# Nanobody design against a DUF6922 domain-containing protein

Target, a DUF6922 domain-containing protein from Chloroflexota (possibly one domain of it): MSSMASSENTTTIEHPSSTNKLPSYTHRFFWDVDPMQLEIDEHYRYVVERLLEYGDLPAVRWLLAFFSPQDIIPVLQTSRRLSPFSANYWALFFDVNKENILCLSTPSLREPKPIWPY

Starting nanobody: QVQLVESGGGLVQAGGSLRLSCAASGSIFSINSMGWYRQAPGKERELVAAIPAEYDLTYYADSVKGRFTISRDNAKNTVYLQMNSLKPEDTAVYYCAADTAGYFGLYWGQGTQVTVSS

A model of the two together, with the target as the first chain:
Amino acid sequence: MSSMASSENTTTIEHPSSTNKLPSYTHRFFWDVDPMQLEIDEHYRYVVERLLEYGDLPAVRWLLAFFSPQDIIPVLQTSRRLSPFSANYWALFFDVNKENILCLSTPSLREPKPIWPY
Amino acid sequence: QVQLVESGGGLVQAGGSLRLSCAASGSIFSINSMGWYRQAPGKERELVAAIPAEYDLTYYADSVKGRFTISRDNAKNTVYLQMNSLKPEDTAVYYCAADTAGYFGLYWGQGTQVTVSS
Repeated sequence: MSSMASSENTTTIEHPSSTNKLPSYTHRFFWDVDPMQLEIDEHYRYVVERLLEYGDLPAVRWLLAFFSPQDIIPVLQTSRRLSPFSANYWALFFDVNKENILCLSTPSLREPKPIWPY
Repeated sequence: QVQLVESGGGLVQAGGSLRLSCAASGSIFSINSMGWYRQAPGKERELVAAIPAEYDLTYYADSVKGRFTISRDNAKNTVYLQMNSLKPEDTAVYYCAADTAGYFGLYWGQGTQVTVSS
């Protein structure tokens, strides 16, 4: 078992003091809202969920720099909105037991993917 | 698999109102967002309004801001589009769409015609 999750509290990525808004290069992953309306501190679960599932490399690098594992891991574990592929990747990345991840341990959330409808 | 059923379209005079409904069924717990697209003859399908599954946040196209309101009734798994102050240029087939955590794209309803006469 990795001890990094319990010790990362001592390593804090410096957040820009005025930033409670998403970087512009992440906005395209939030098509169902106006990204300028997002307040990171108020909507952090939504931000984390969306970028874990859909983010490209720059967006993911921002996510990992901005949030600590203490912020991200609970979202990974309790989210109902991650695909099995994303959940498995991040379980490995954070060294989280897959049994503690709702999207991997709940049969109804692991239903077969739909056939491409078009 | 998600099924989407729209209702509420029709013919209305300019300045009038309509309320569209989209009922979701099936694997609804995997839905990340729902929204309304529209397609007028000879034009590309455009996103009109959207709402994420868990948050009171919304997106509106500039052409409908202040006139259209999207809302969700989670008990009924239904999303509504209240369309006020309708204009002839709002004439289109309106499609409900849902995004899920999978890679199979959007689920679409069959569409409902909205016709605004001058």

The site combines helical target residues, including His43, Tyr46 and Tyr54, with the loop stretches Trp31 to Asp34 and Arg80 to Ser83. It offers aromatic surfaces for packing, bordered by charged groups.

Every structure and outcome here is computed rather than measured, so each verdict on binding is a prediction. Numbering runs sequentially along each chain and follows no antibody scheme. Each trial modifies the incumbent, the best design so far.

## Trial 1

As far as predicted binding goes, changing isoleucine 31 to glutamate and phenylalanine 104 to isoleucine is strongly detrimental. Binder Ile31 hydrogen bonds through its backbone to target Arg81, while binder Phe104 has no consistent partner. The variant cannot be placed reliably, and neither change can be singled out.

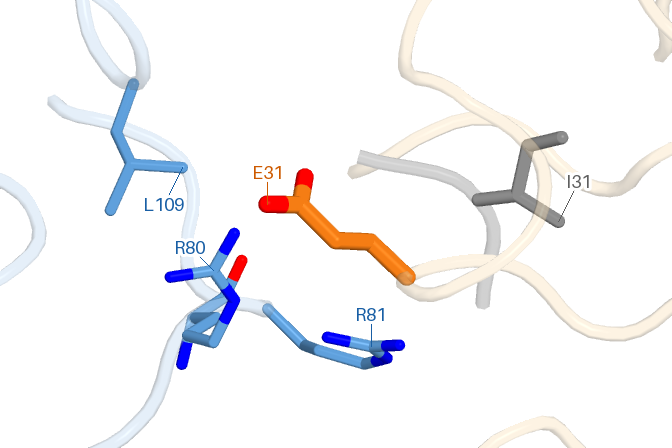
Isoleucine 31 to glutamate, overlaid on the earlier pose near target Arg80, Arg81 and Leu109, with the old side chain gray, the new orange and target residues blue. Only one of the repeated predictions is pictured each time, with dashes for its possible hydrogen bonds; only those that persist from model to model count as bonds in the text.

## Trial 2

Under serine 27 to glycine, phenylalanine 29 to threonine and proline 52 to leucine, the modelled interface becomes much weaker. In the incumbent, Ser27 hydrogen bonds to target Glu111, Phe29 rests against target Arg80, and Pro52 nestles among target Asp32, Val33 and Tyr46. No dependable pose remains, perhaps partly because proline's rigid ring shapes CDR2.

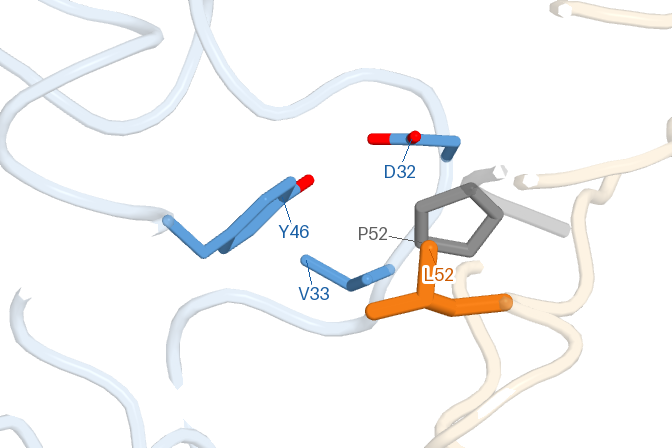
Proline 52 to leucine, with target Asp32, Val33 and Tyr46.

## Trial 3

For serine 27 to leucine, the computed verdict is detrimental. Leucine has no hydroxyl to hydrogen bond with target Glu111, which may explain the loss, though the variant's placement is uncertain.

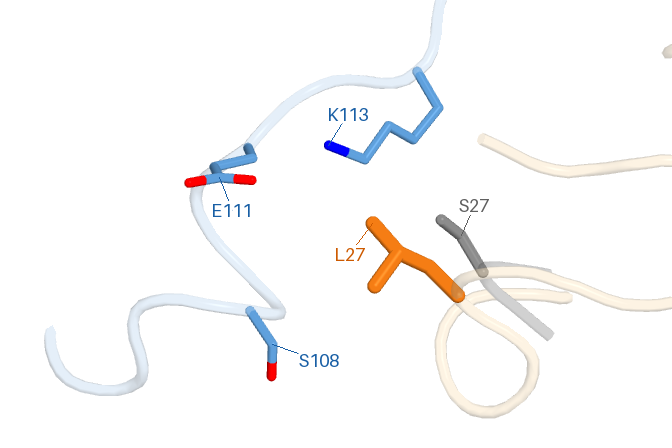
Serine 27 to leucine, with target Ser108, Glu111 and Lys113.

## Trial 4

With threonine 58 to glutamate and glycine 105 to proline, predicted binding goes down sharply. Binder Thr58 pairs backbone to backbone with target Asp34, and binder Gly105 makes no lasting contact. The variant finds no clear pose; proline might distort CDR3, or glutamate might be repelled by the acidic target loop.

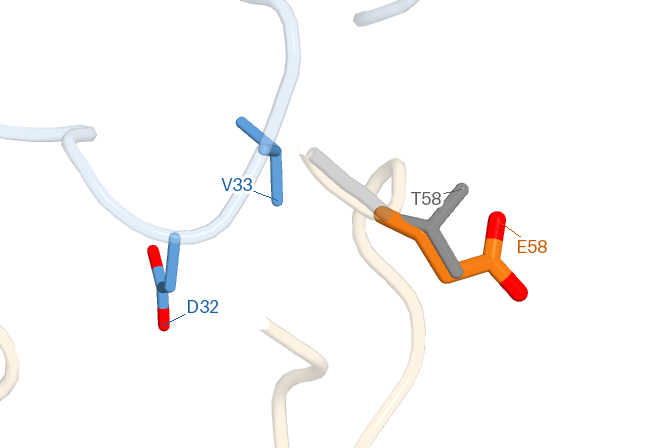
Threonine 58 to glutamate, overlaid on the earlier pose near target Asp32 and Val33.

## Trial 5

If phenylalanine 29 to serine and alanine 53 to tryptophan are introduced, binding is predicted to improve. Binder position 29 trades packing against target Arg80 for a backbone hydrogen bond to Arg81, which binder position 53 only grazes before and after.

Elsewhere, binder Ser33 and Asp99 gain hydrogen bonds to target Arg50 and Trp31 respectively, while binder Thr58 loses its backbone pairing. The benefit may therefore be partly indirect. Both changes carry forward.

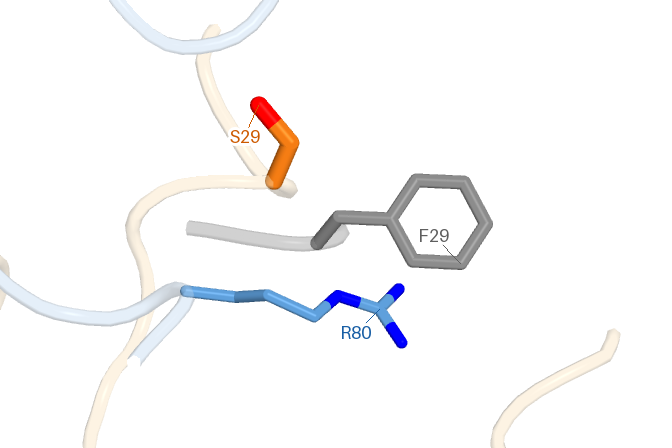
Phenylalanine 29 to serine, with target Arg80.

## Trial 6

For predicted binding, tyrosine 55 to tryptophan, alanine 101 to threonine and phenylalanine 104 to valine are together highly detrimental. The incumbent's Tyr55 lies against target Arg45 and Tyr46 and hydrogen bonds to Glu49. Its Ala101 meets target Leu82 and Ser83, and its Phe104 now meets target Phe29 and Tyr54. Losing the tyrosine hydroxyl or the phenyl ring could explain why the variant has no convincing fit.

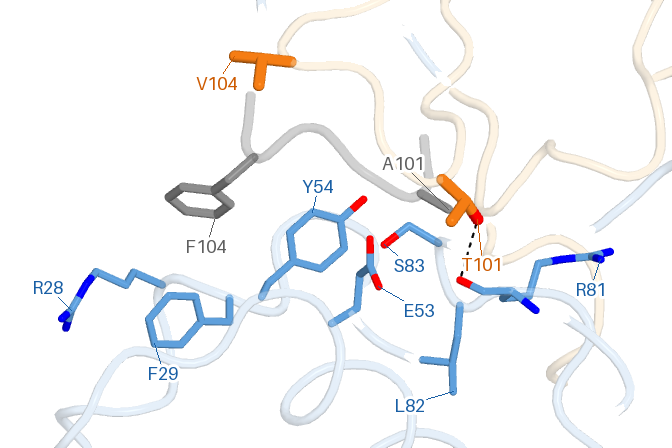
Alanine 101 to threonine and phenylalanine 104 to valine, with target Phe29, Tyr54, Leu82 and Ser83.

## Trial 7

Under threonine 100 to leucine and alanine 101 to arginine, the modelled interface becomes weaker. Binder Arg101 hydrogen bonds to the backbones of target Leu82 and Leu109, but binder position 100 loses its backbone bond to target Tyr54. Target Arg50 also loses its hydrogen bond with binder Ser33 and its salt bridge with binder Asp99. These losses plausibly outweigh the new contacts.

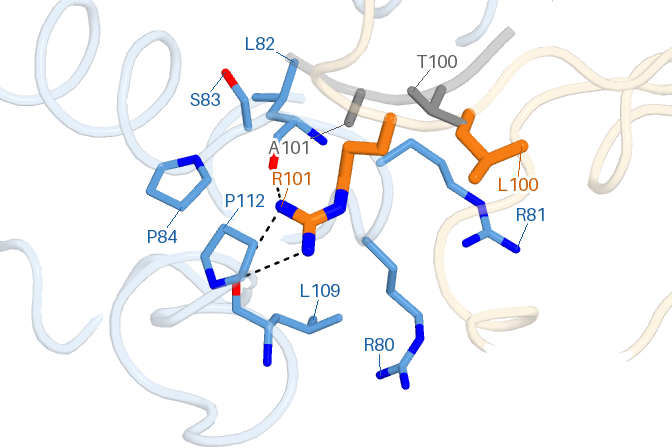
Alanine 101 to arginine and threonine 100 to leucine, with target Arg81, Leu82, Ser83 and Leu109.

## Trial 8

For serine 33 to glycine, tyrosine 55 to phenylalanine and glycine 102 to threonine, the computed verdict is strongly detrimental. The changes remove the hydroxyls of binder Ser33, which bonds to target Asp32 and Arg50, and binder Tyr55, which bonds to target Glu49. They also add bulk where the binder's Gly102 backbone bonds to target Glu53. Any of these could underlie the variant's unresolved placement.

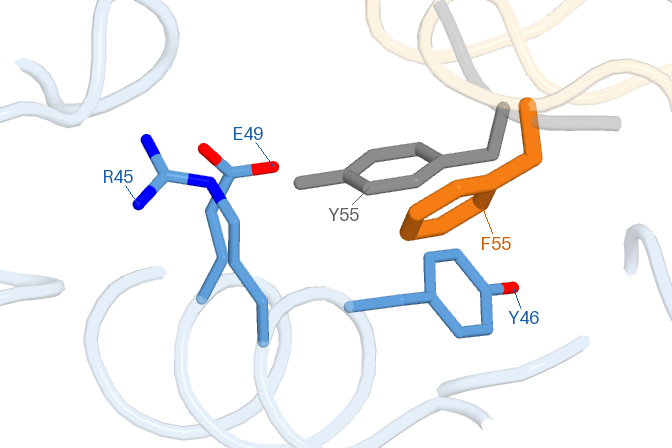
Tyrosine 55 to phenylalanine, overlaid on the earlier pose near target Arg45, Tyr46 and Glu49.

## Trial 9

With serine 33 to histidine, isoleucine 51 to leucine and tyrosine 59 to tryptophan, predicted binding falls steeply. In the incumbent, Ser33 sits against target Trp31 and Asp32, Ile51 just brushes that aspartate, and Tyr59 covers target Val33 and Asp34. No reliable pose emerges, possibly because the larger rings crowd this target loop.

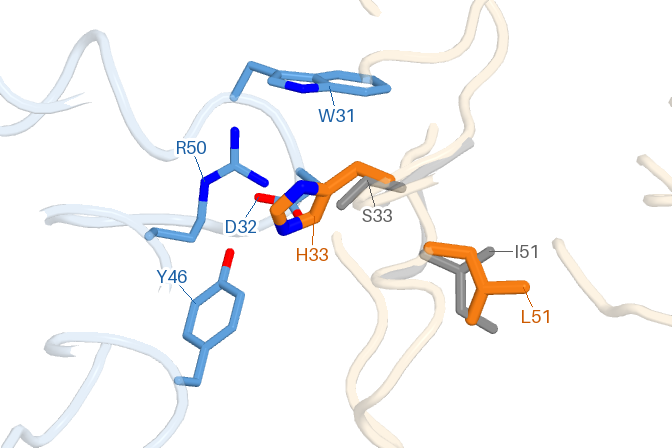
Serine 33 to histidine and isoleucine 51 to leucine, overlaid on the earlier pose near target Trp31, Asp32, Tyr46 and Arg50.

## Trial 10

If threonine 100 to leucine and tyrosine 103 to arginine are introduced, binding is expected to weaken. Binder position 103 swaps a glancing contact with target Tyr54 for a hydrogen bond to the target's Pro114 backbone. However, binder positions 100, 33 and 99 lose hydrogen bonds to target Tyr54, Arg50 and Trp31 respectively. New bonds from binder Tyr59 and Asp99 apparently do not compensate.

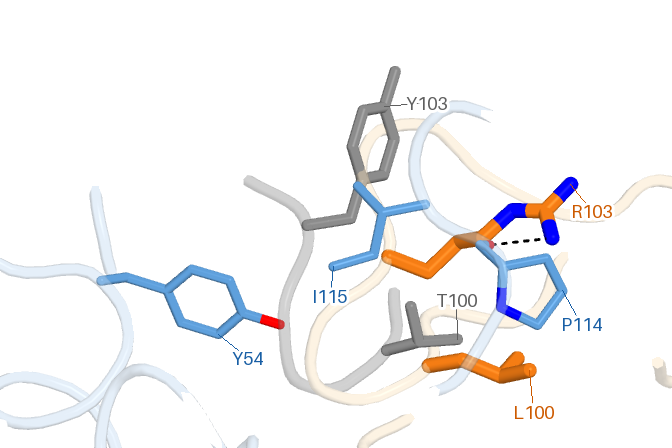
Tyrosine 103 to arginine and threonine 100 to leucine, with target Tyr54, Pro114 and Ile115.

## Trial 11

After serine 33 to valine, the binder shows a large loss in predicted affinity. Valine cannot reproduce serine's hydrogen bonds to target Asp32 and Arg50, and the complex is poorly defined. Together with the glycine and histidine variants, this suggests a need for a side chain that is both small and polar.

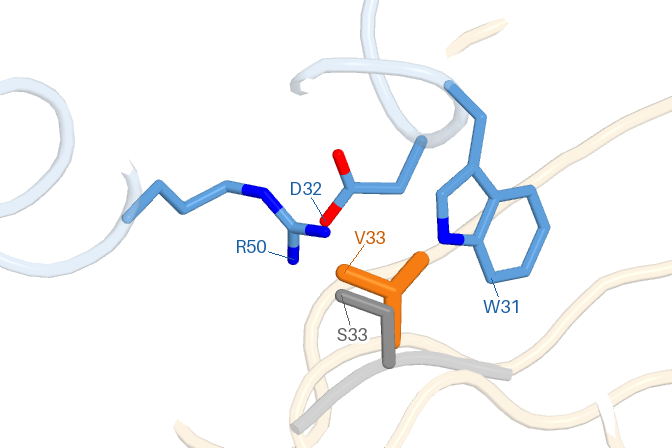
Serine 33 to valine, overlaid on the earlier pose near target Trp31, Asp32 and Arg50.

## Trial 12

As far as predicted binding goes, leucine 57 to phenylalanine, threonine 100 to alanine and alanine 101 to arginine are together beneficial. Binder Phe57 keeps leucine's contacts with target Val33, His43 and Tyr46, and binder Ala100 keeps the backbone bond to target Tyr54. Binder Arg101 adds packing against target Arg81 and a hydrogen bond to the target's Arg80 backbone.

The pose shifts, and binder Ser33 releases target Arg50. This trial alone cannot divide the credit, and all three changes carry forward.

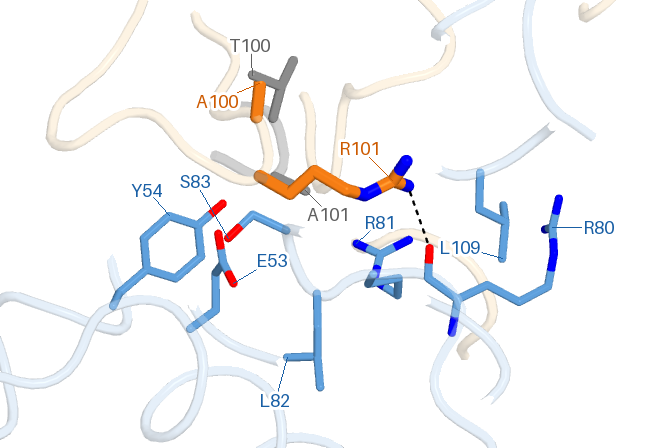
Alanine 101 to arginine and threonine 100 to alanine, with target Tyr54 and Arg80 to Ser83.

## Trial 13

Under phenylalanine 57 to leucine, a reversion, the modelled interface becomes weaker. Either side chain touches target Val33, His43 and Tyr46, but a flat ring probably fits this aromatic patch better. Binder Ser33 regains its bond to target Arg50 without making up the difference.

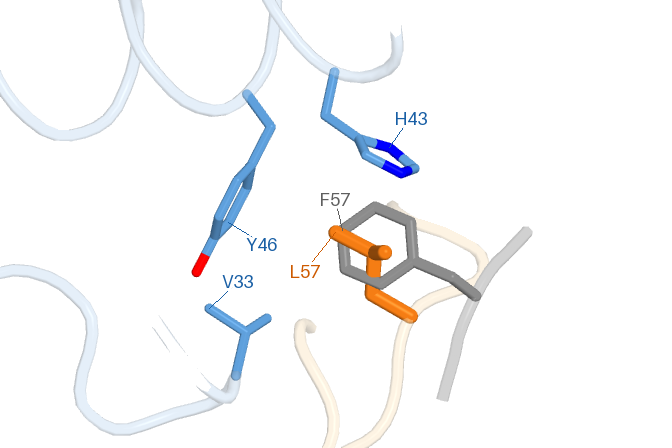
Phenylalanine 57 to leucine, with target Val33, His43 and Tyr46.

## Trial 14

For phenylalanine 57 to leucine, alanine 100 to leucine and tyrosine 103 to arginine, the computed verdict is strongly detrimental. The changed positions keep their partners, but the binder moves. Its Tyr37 leaves target Trp31, its Arg101 leaves target Leu82, and its Asp99 loses the salt bridge to target Arg50, so the cost may be spread across the interface.

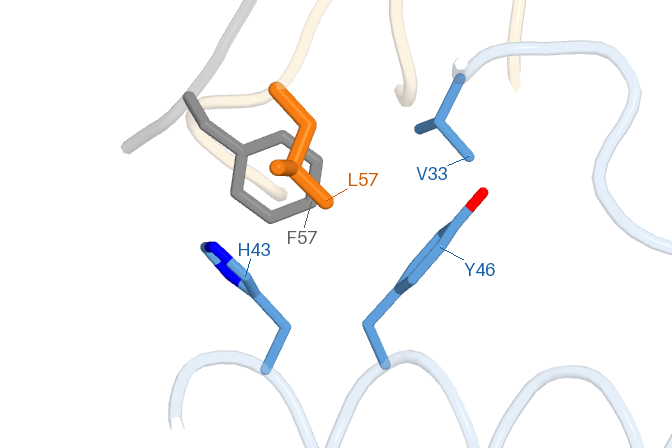
Phenylalanine 57 to leucine, beside target Val33, His43 and Tyr46.

## Trial 15

With phenylalanine 57 to leucine and tyrosine 103 to arginine, predicted binding goes down sharply. The binder resettles, and its positions 103 and 104 both lose touch with target Tyr54. The drop exceeds that for binder Leu57 alone, which implicates the arginine.

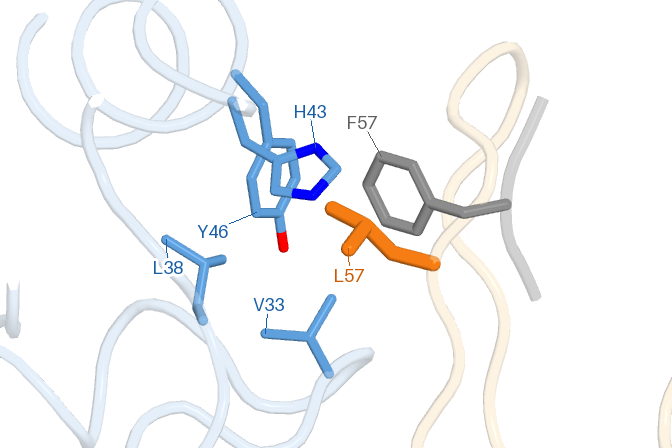
Phenylalanine 57 to leucine, with target Val33, Leu38, His43 and Tyr46.

## Trial 16

If alanine 100 to leucine and tyrosine 103 to arginine are introduced, binding is expected to weaken greatly. Both positions meet target Tyr54 as before. Binder Arg101 loses its bond to the target's Arg80 backbone while binder Ser33 regains target Arg50, an exchange that hardly explains so large a drop.

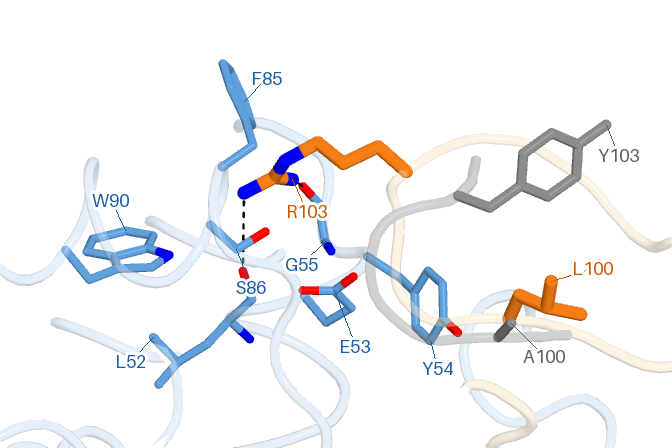
Tyrosine 103 to arginine and alanine 100 to leucine, with the old binder overlaid on the new pose near target Glu53, Tyr54 and Phe85.

## Trial 17

After alanine 100 to leucine, predicted affinity is about level with the incumbent. The hydrogen bond to target Tyr54 persists, and since it uses the binder's backbone, the side chain may matter little here. This points to binder Arg103, alone or in combination, as the liability in the previous trial. The incumbent keeps Ala100.

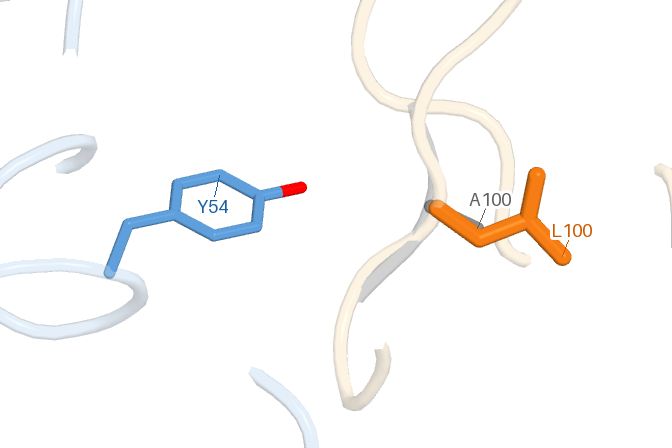
Alanine 100 to leucine, with target Tyr54.

## Trial 18

For predicted binding, tryptophan 53 to serine is beneficial. The backbone hydrogen bond to target Arg81 remains, and the ring's packing gives way to a side-chain hydrogen bond with that arginine. A small hydroxyl seems to suit this charged neighbour better than a bulky indole. The change carries forward.

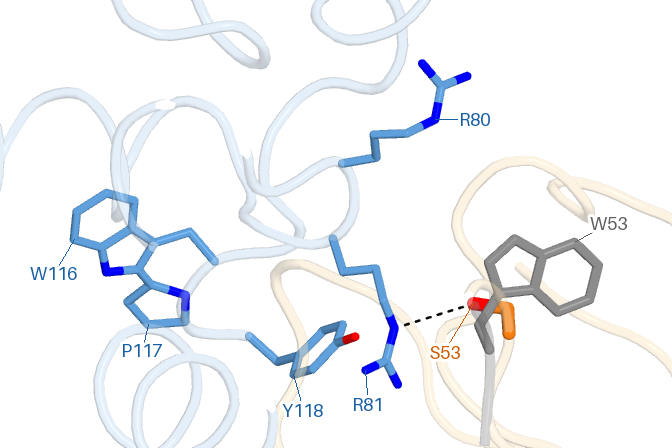
Tryptophan 53 to serine, with target Arg80, Arg81 and Trp116 to Tyr118.

## The best design

The overall best comes from trial 18: QVQLVESGGGLVQAGGSLRLSCAASGSISSINSMGWYRQAPGKERELVAAIPSEYDFTYYADSVKGRFTISRDNAKNTVYLQMNSLKPEDTAVYYCAADARGYFGLYWGQGTQVTVSS

It differs from the start by phenylalanine 29 to serine, alanine 53 to serine, leucine 57 to phenylalanine, threonine 100 to alanine and alanine 101 to arginine. Its predicted binding is far better than the start's, with moderate confidence in the modelled interface.

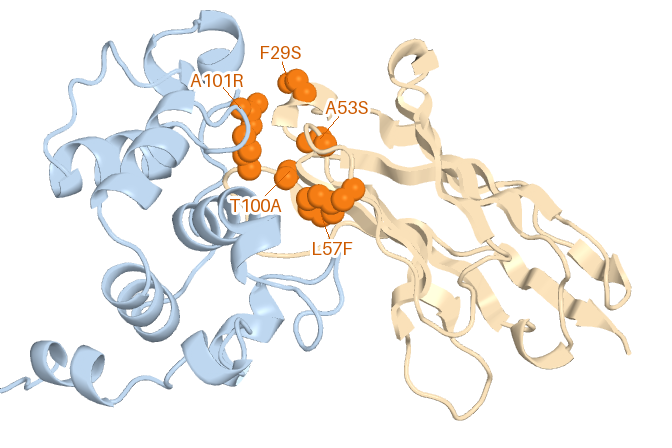
The final complex, with the target pale blue, the binder pale orange and side chains that differ from the start as orange spheres.

## What this target wants from a binder

The predictions favor an aromatic ring at binder position 57, against target His43 and Tyr46. They also favor small hydroxyl side chains at binder positions 33 and 53: in the final model both serines bond to target Arg81, and Ser33 also bonds to target Asp32. Single changes support each of these preferences.

Other positions carry the modelled interface without having been tested alone. Binder Glu54 and Asp99 form salt bridges with target Arg80 and Arg50 respectively, binder Tyr55 bonds to target Glu49, and binder Arg101 lies along the target's Arg80 to Ser83 loop. Binder Tyr37, Leu47 and Leu106 give target Trp31 hydrophobic cover, as binder Phe104 does for target Phe29 and Tyr54. Binder position 100 bonds through its backbone and accepts alanine or leucine alongside Phe57 and Arg101.

In the binder, the predictions argue against arginine at 103, a nonpolar or bulky side chain at 33 and, in the starting design, leucine at 27. Added hydrogen bonds do not guarantee a predicted gain, particularly when existing contacts are lost in exchange.